# Tuning a nanobody against a probable oligoribonuclease

The most distinctive residue at this site is a target tyrosine on a β-strand, which the starting nanobody meets through both its backbone and its side chain. Helices and a serine-bearing loop complete the surface. The target is a probable oligoribonuclease from the melanogaster group, possibly just one domain of it.

Target sequence: MSTDIVWIDMDNSGSDPETDLILNFACFITDKDGNIKSVGPYFAINHPEEKFYKSGSFQMSVARELGVLDRCRNSSVKPEQAEDLMLNYLKNNVPRKACPIAGPFIHIDRVFIKKHMPSVDDYLNHDFVHLINFPNASLAMILFFNEKC

Starting nanobody (VHH): QVKLEESGGGSVQTGGSLRLTCAASGRTISTHVVGWFRQAPGKEREFVSGISHDGGSTGYADSVKGRFTISRDNAKNTVDLQMNSLKPEDTAIYYCAAGYVESPSQLERFAAYWGQGTQVTVSS

Predicted starting complex, target first:
């Protein structure tokens, strides 16, 4: 059993995992105290252009304004590669099914992973770290995503 | 885990050439973006060059464009930096870095693995 935590955040094109896309990933690993052990994936996914026009969601309009769609269009990571990149990262850094996952919207993000990245879902532990129960883990996520250049 | 090892450093005269190799062991880096960074004494580490996982996209710092060429051989699990027309200003420790990122420009912040570095010295 591992006490390490897999931190995941993503932007999605909407709230329905059946019809909406994963637009990007950020992932890192900490110990139980929130110290970063591994810097992980950080990529947008280059979906076929027509897929972006199927959604008129609020999430999609925000993603467009924040430049997430531009990152998607310019990304070298295709949808079929994204799952392999994530699985490769996890296999290199954590034992199979050993570490709980955490993130600001992790329950929703896990459902998107299950639908769109089934090999990643199968590798991950089913346990969640709830941010309200682990203030130090929440701090680690904030520091990672807000780190200065 | 993945370990990166740089080789090919050394001393050359101004105008000379060196070829650096970043060799990965443990697991393949064929799915990674790979880059070279350098750090001169008393300076911060700076980006030199980077290459996408398939070799289709390359990037260079302005100070090395036209003189340095990055390439990769995924079958050998290596990334090379050919350095031509070397100048004393190129003197530094050169580091290899690899990451699960979308482009070489993201390696400075999001590289997952770094090598120990190899010294390059260019004399007048």
């Amino acid at each position: 059993m591992s006490t390490d935590i897999v931190w995941i955040d993503m932007d999605n094109s909407g709230s329905d995992p059946e019809t909406d896309l994963i637009l990007n990933f950020a992932c890192f690993i900490t110990d139980k105290d929130g110290n970063i052990k591994s810097v992980g994936p950080y990529f947008a996914i280059n979906h076929p252009e027509e897929k972006f026009y199927k959604s008129g969601s609020f999430q999609m309009s925000v993603a467009r304004e924040l430049g997430v769609l531009d990152r998607c269009r310019n990304s070298s990571v295709k949808p079929e590669q994204a799952e392999d990149l994530m699985l490769n990262y996890l296999k290199n850094n954590v034992p199979r099914k050993a570490c709980p996952i955490a993130g600001p919207f992790i329950h929703i993000d896990r459902v998107f992973i299950k639908k769109h990245m089934p090999s990643v879902d199968d590798y991950l532990n089913h346990d969640f770290v709830h941010l309200i129960n682990f203030p130090n883990a929440s701090l680690a996520m904030i520091l990672f995503f807000n780190e200065k250049c | 885990q993945v370990k990166l090892e740089e080789s090919g450093g050394g001393s050359v005269q101004t105008g000379g050439s060196l070829r650096l190799t970043c060799a990965a062991s443990g697991r393949t880096i064929s799915t990674h973006v790979v880059g070279w960074f350098r750090q001169a004494p008393g300076k911060e580490r700076e980006f030199v060059s980077g290459i996408s996982h398939d070799g289709g996209s390359t990037g260079y710092a302005d100070s090395v464009k036209g003189r340095f060429t990055i390439s990769r051989d995924n079958a050998k699990n290596t990334v090379d930096l050919q350095m031509n027309s070397l100048k004393p200003e190129d003197t530094a420790i050169y580091y290899c870095a690899a990451g699960y990122v979308e482009s070489p420009s993201q390696l400075e912040r999001f590289a997952a693995y770094w090598g120990q570095g190899t010294q390059v010295t260019v004399s007048s």

Every structure and outcome here is a computed prediction, with no assay behind it. Numbering is sequential along each chain and follows no antibody scheme. Each step mutates the parent, meaning the best design so far.

## 1. p.Tyr100Trp

Tyr100, in the binder's CDR3, lies against target Pro41, Leu85, Asn88 and Tyr89. It hydrogen-bonds to Asn92 and pairs backbone to backbone with the strand tyrosine, Tyr42. Predicted binding for p.Tyr100Trp is weaker than the parent's, so the parent stays.

The variant has no reliable pose to inspect. Tryptophan is bulkier and lacks the hydroxyl, and either difference could spoil the fit between strand and helix.

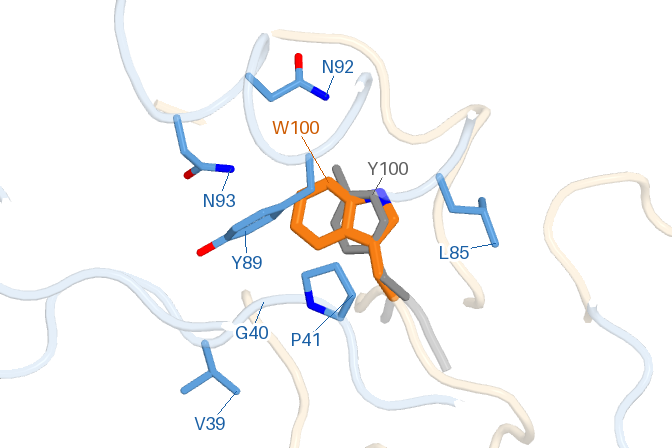
The p.Tyr100Trp mutation near target Pro41, Leu85, Tyr89 and Asn92, with the old side chain gray, the new one orange and target residues blue. Only one of the repeated predictions is pictured each time, with dashes for its possible hydrogen bonds; only those that persist from model to model count as bonds in the text.

## 2. p.Phe110Asp

Binder Phe110, also in CDR3, rests on two target aromatics, Tyr42 and Phe144. So here's the deal with p.Phe110Asp: it is predicted to bind far worse, and it is dropped.

No convincing complex emerges. Presumably a small, charged carboxylate cannot replace the ring's nonpolar contact, and it would be costly to bury there.

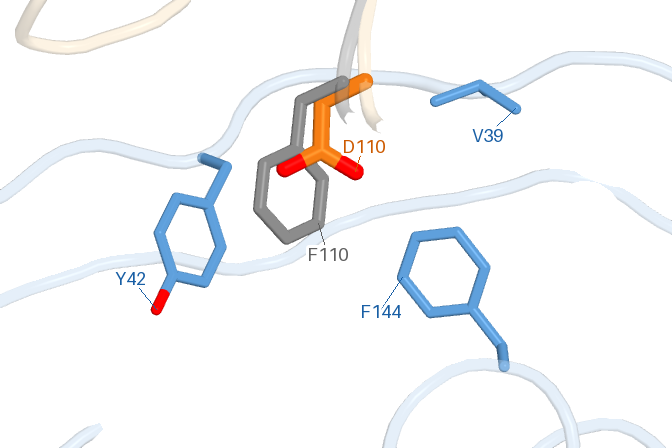
The p.Phe110Asp variant laid onto the parent's pose, with target Val39, Tyr42 and Phe144.

## 3. p.Arg27Val

Arg27, in the binder's CDR1, leans on target Asn92 and hydrogen-bonds to it. Versus the parent, p.Arg27Val is probably the stronger binder, and it becomes the new parent.

Val27 only grazes Asn92, but binder Tyr100 gains a hydrogen bond to target Asn88. Removing a long, flexible side chain may let the paratope settle better against this helix. The arginine's own hydrogen bond appears dispensable.

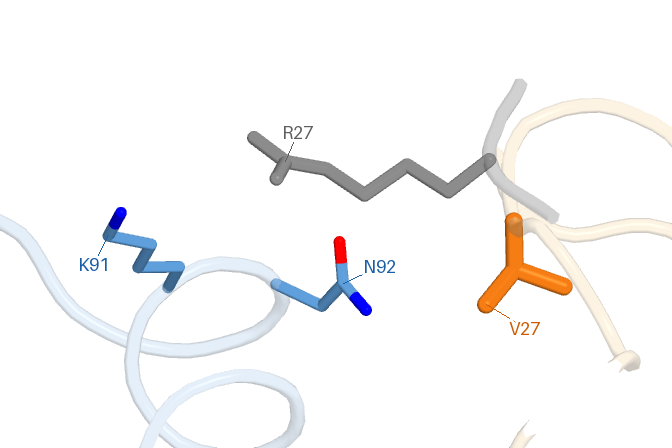
The p.Arg27Val mutation beside target Lys91 and Asn92.

## 4. p.Glu102Asp

Binder Glu102, in CDR3, forms a salt bridge with target Arg71 and sits against Phe43. It also hydrogen-bonds to the Ala44 backbone and, through its own backbone, to Ser76. The p.Glu102Asp mutant should bind about as the parent does, so Glu102 is retained.

Asp102 keeps all these interactions and also contacts Ser75. The site seems to accept a carboxylate on either length of side chain.

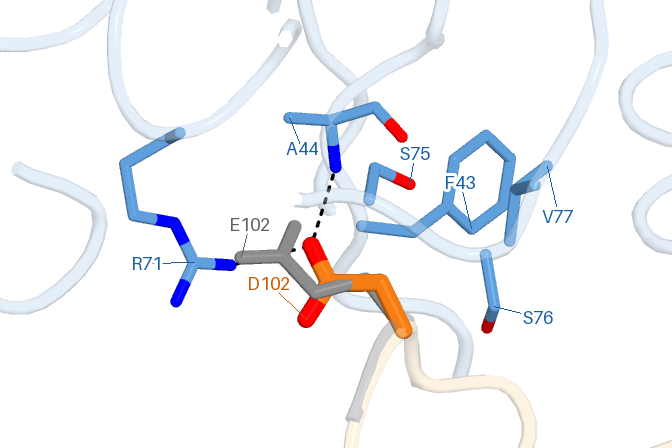
The p.Glu102Asp mutation among target Phe43, Ala44, Arg71, Ser75 and Ser76.

## 5. p.Gly26Lys

Gly26, in the binder's CDR1, just brushes target Asn92. Versus the parent, p.Gly26Lys binds about equally well in the prediction and is not carried forward.

Lys26 makes the same marginal contact. Its side chain probably stays in solvent, where the charge neither helps nor hurts.

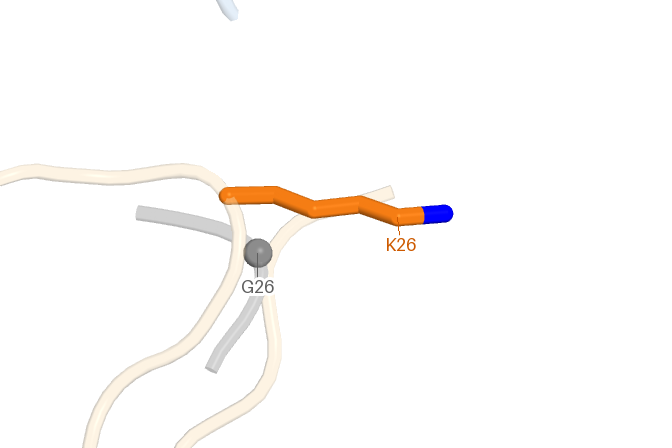
The p.Gly26Lys mutation, with no target residue close enough to draw.

## 6. p.Val101Ala and p.Gln106Lys

Both positions are in the binder's CDR3. Val101 lightly touches target Tyr42, Phe43 and Val77, while Gln106 packs against Tyr42. Predicted binding for the pair falls far below the parent's, and neither mutation is kept.

The pose is too uncertain to read. Alanine might remove support for the loop, or lysine might bring an unwelcome charge toward target Arg71 and Lys148. This step cannot separate the two.

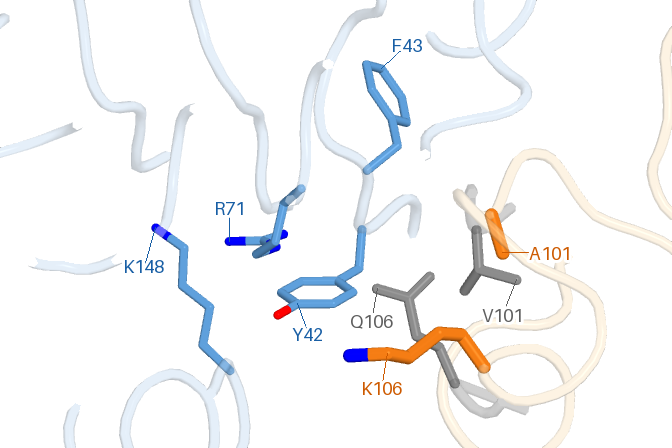
The p.Val101Ala and p.Gln106Lys mutations with target Tyr42, Phe43, Arg71 and Lys148.

## 7. p.Tyr113Phe

Binder Tyr113, at the end of CDR3, skims target Asn92 and Asn93. The story with p.Tyr113Phe is that it is expected to bind worse, so the tyrosine stays.

Phe113 retains only a faint contact with Asn92. The hydroxyl may suit this polar pair of asparagines, though such light contacts do not fully explain the loss.

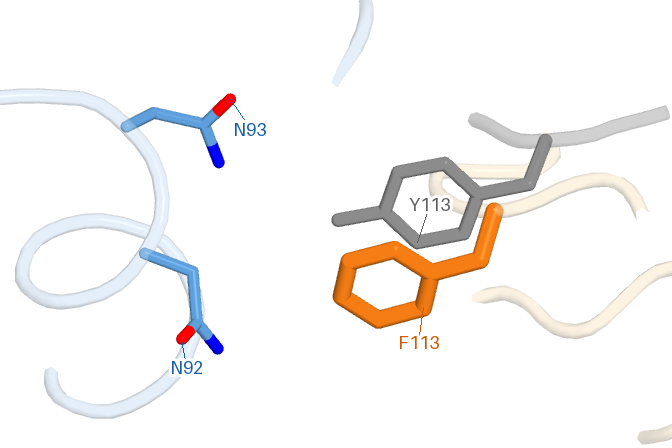
The p.Tyr113Phe mutation next to target Asn92 and Asn93.

## 8. p.Tyr100His

In the current parent, binder Tyr100 hydrogen-bonds to target Asn88, while still pairing with the Tyr42 backbone and contacting Pro41, Leu85 and Tyr89. Versus the parent, p.Tyr100His is probably a much weaker binder, and it is set aside.

It yields no trustworthy pose. Histidine is aromatic, but shorter and more polar, so it likely cannot both cover the hydrophobic patch and reach the asparagine.

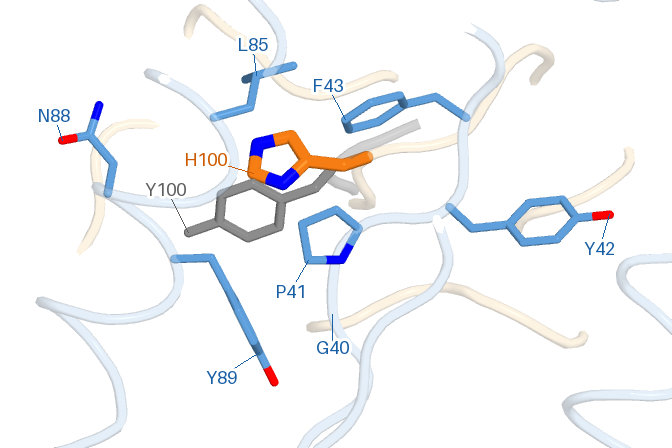
The p.Tyr100His mutation with target Pro41, Tyr42, Leu85, Asn88 and Tyr89.

## 9. p.Ser52Thr and p.Tyr113Phe

Ser52, in the binder's CDR2, has no consistent target contact, and binder Tyr113 sits lightly against target Asn92 and Asn93. This double mutant should bind less avidly than the parent, which remains in place.

Thr52 reaches target Ser76, but Phe113 loses steady contact, and binder Arg109 stops packing against target Glu147. Since p.Tyr113Phe alone already lowers predicted binding, it could account for the result. The threonine's own effect is unknown, beyond failing to rescue it.

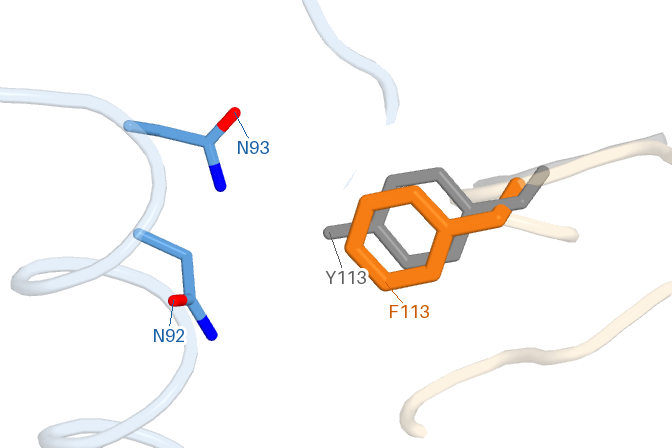
The p.Tyr113Phe mutation of this pair, with target Asn92 and Asn93.

## 10. p.Tyr100Trp

This mutation returns on a parent that now carries Val27. Here binder Tyr100 occupies the same patch of target Pro41, Leu85 and Tyr89, with its hydrogen bond going to Asn88. Versus this parent, p.Tyr100Trp is predicted to bind far worse and is discarded.

Again no dependable pose appears. Losses on two backgrounds suggest that the indole itself suits this spot poorly.

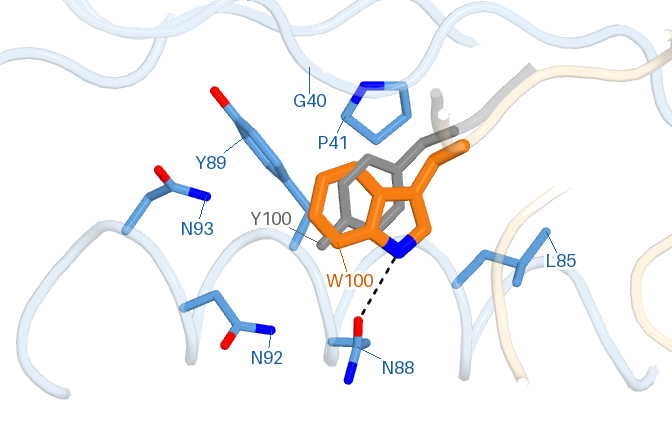
The p.Tyr100Trp mutation near target Pro41, Leu85, Asn88 and Tyr89.

## 11. p.Arg109Lys

Binder Arg109, in CDR3, lies against target Glu147 and forms a salt bridge with it. Predicted binding for p.Arg109Lys is roughly equal to the parent's, so the parent is unchanged.

Lys109 preserves both interactions, and binder Phe110 picks up a contact with Glu147. The two cations look interchangeable, although that does not tell us how much the salt bridge is worth.

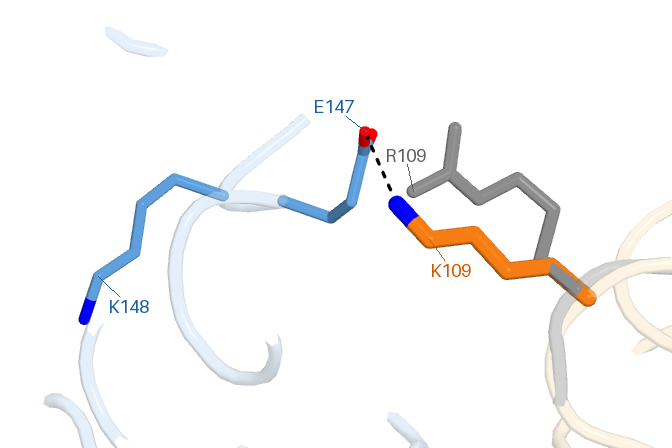
The p.Arg109Lys mutation with target Glu147 and Lys148.

## 12. p.Val101Tyr

Binder Val101 sits between Tyr100 and Glu102, making only glancing contact with target Tyr42, Phe43 and Val77. Here's how p.Val101Tyr comes out: it is predicted to bind far worse, and the valine stays.

The complex cannot be placed with confidence. A large ring may crowd the target strand, or losing the β-branched valine may unsettle the stretch that pairs with it. The second idea would also fit step 6, but neither is established.

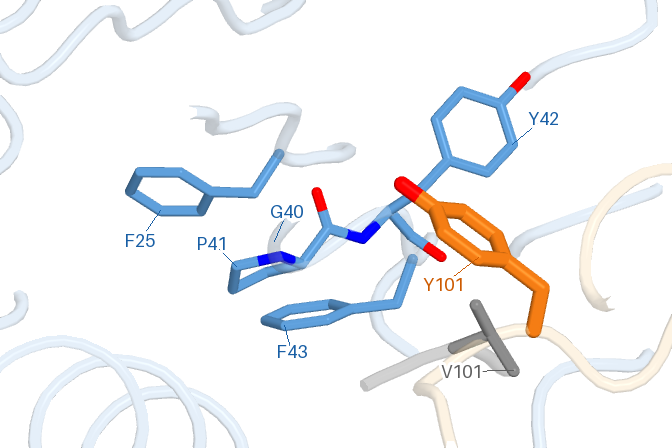
The p.Val101Tyr variant laid onto the parent's pose, with target Phe25, Pro41, Tyr42 and Phe43.

## 13. p.Thr31Ile

Thr31, in the binder's CDR1, scarcely reaches target Leu85 and Asn88. Versus the parent, p.Thr31Ile is probably the tighter binder, and it is carried forward.

Ile31 packs against both helix residues. Isoleucine keeps threonine's β-branch but is longer and nonpolar, so it plausibly fills a gap and extends the hydrophobic contact beside binder Tyr100.

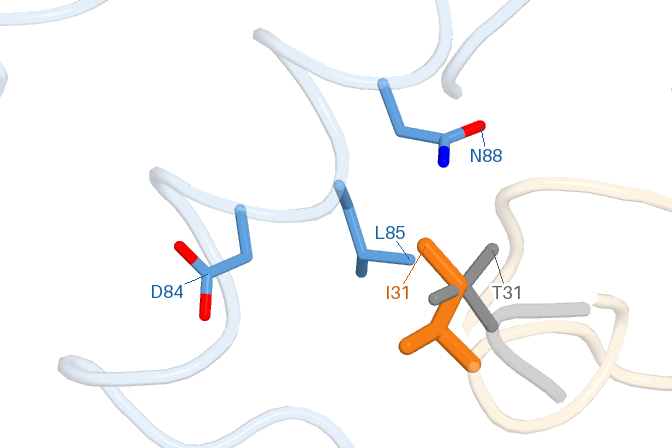
The p.Thr31Ile mutation facing target Asp84, Leu85 and Asn88.

## 14. p.Ala112Thr

Binder Ala112, in CDR3, makes slight contact with Val39 on the target strand. The p.Ala112Thr mutant should bind more avidly than the parent, and it takes over that role.

Thr112 hydrogen-bonds to the Val39 backbone and nestles against Val39 and Tyr89. Its hydroxyl and methyl seem well matched to a spot that offers a polar main chain beside nonpolar side chains.

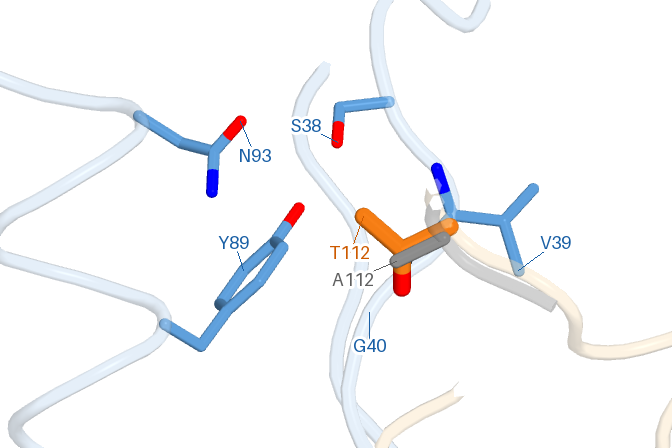
The p.Ala112Thr mutation with target Ser38, Val39, Gly40 and Tyr89.

## 15. p.Tyr100Leu

With Ile31 and Thr112 in place, binder Tyr100 still contacts target Pro41, Leu85, Asn88 and Tyr89, and hydrogen-bonds to Asn88 and the Tyr42 backbone. Versus the parent, p.Tyr100Leu binds far worse in the prediction and is not kept.

Leu100 holds on to Pro41, Tyr89 and the backbone pairing, but loses Leu85 and Asn88. Elsewhere, binder His53 stops packing on target Ser76, and binder Tyr113 loses a hydrogen bond that the parent makes to Asn93. Binder Glu102 does gain packing against Arg71. Hydrophobicity alone seems insufficient here without tyrosine's reach and polar tip.

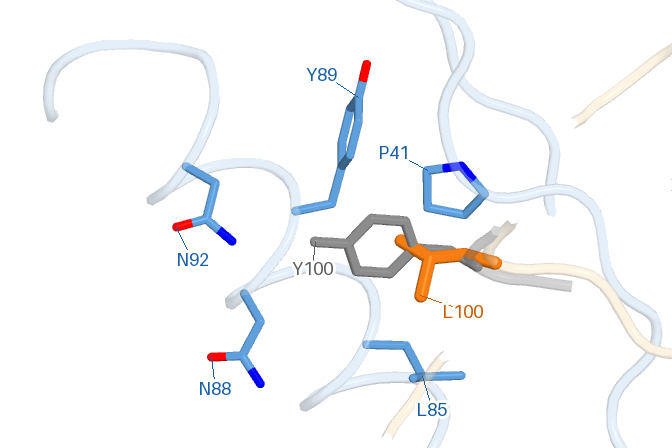
The p.Tyr100Leu mutation among target Pro41, Leu85, Asn88 and Tyr89.

## 16. p.Gln106Leu and p.Arg109Asp

In the binder's CDR3, Gln106 rests on target Tyr42. Arg109 packs and forms a salt bridge with Glu147, and also hydrogen-bonds to the Phe144 backbone. Predicted binding for this pair is stronger than the parent's, and both mutations are kept.

Leu106 stays on Tyr42, where a nonpolar side chain may suit the ring better. Asp109 gives up the arginine's partners for target Lys148, lying against it and hydrogen-bonding through its own backbone. The opposite charges may help, although no salt bridge is seen. Neither mutation is tested alone, so the credit belongs to the pair.

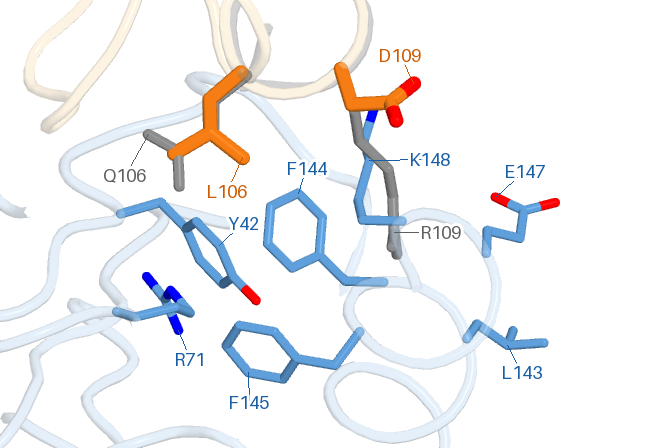
The p.Gln106Leu and p.Arg109Asp mutations with target Tyr42, Phe144, Glu147 and Lys148.

## The resulting design

The best design overall carries p.Arg27Val, p.Thr31Ile, p.Gln106Leu, p.Arg109Asp and p.Ala112Thr. It is predicted to bind far better than the start, with a confidently modelled interface.

Final sequence: QVKLEESGGGSVQTGGSLRLTCAASGVTISIHVVGWFRQAPGKEREFVSGISHDGGSTGYADSVKGRFTISRDNAKNTVDLQMNSLKPEDTAIYYCAAGYVESPSLLEDFATYWGQGTQVTVSS

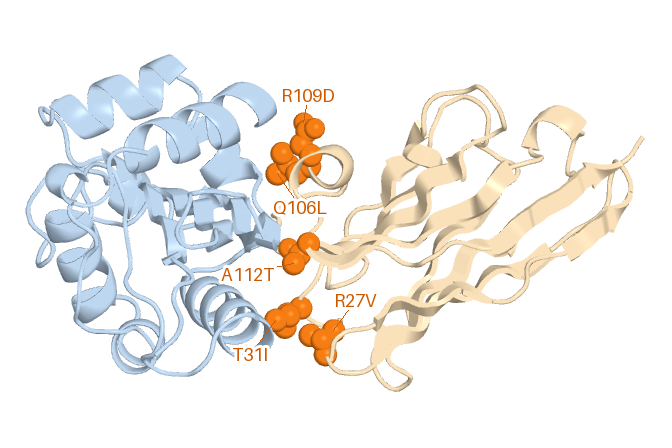
The whole final complex, with the target pale blue, the binder pale orange and the side chains that differ from the start as orange spheres.

## What this target wants

The predictions favor an interface carried by CDR3. Binder position 100 wants tyrosine, which pairs with the backbone of target Tyr42, covers Pro41, Leu85 and Tyr89, and hydrogen-bonds to Asn88. Phenylalanine at 110 sits among target Val39, Tyr42, Phe144 and Lys148. Either acid works at 102, opposite Arg71, and valine is the safest choice at 101.

Around that core, the modelled gains come from isoleucine at 31 against target Leu85, threonine at 112 against the strand at Val39, and valine in place of arginine at 27. Leu106 and Asp109 are favored together, even at the cost of the salt bridge to target Glu147. Binder Tyr113 is worth keeping near Asn93. Binder His53 also contacts target Ser76 and Gln81, but its importance is untested.

The predictions argue against tryptophan, histidine or leucine at 100, aspartate at 110, tyrosine at 101, phenylalanine at 113, and the combination of Ala101 with Lys106.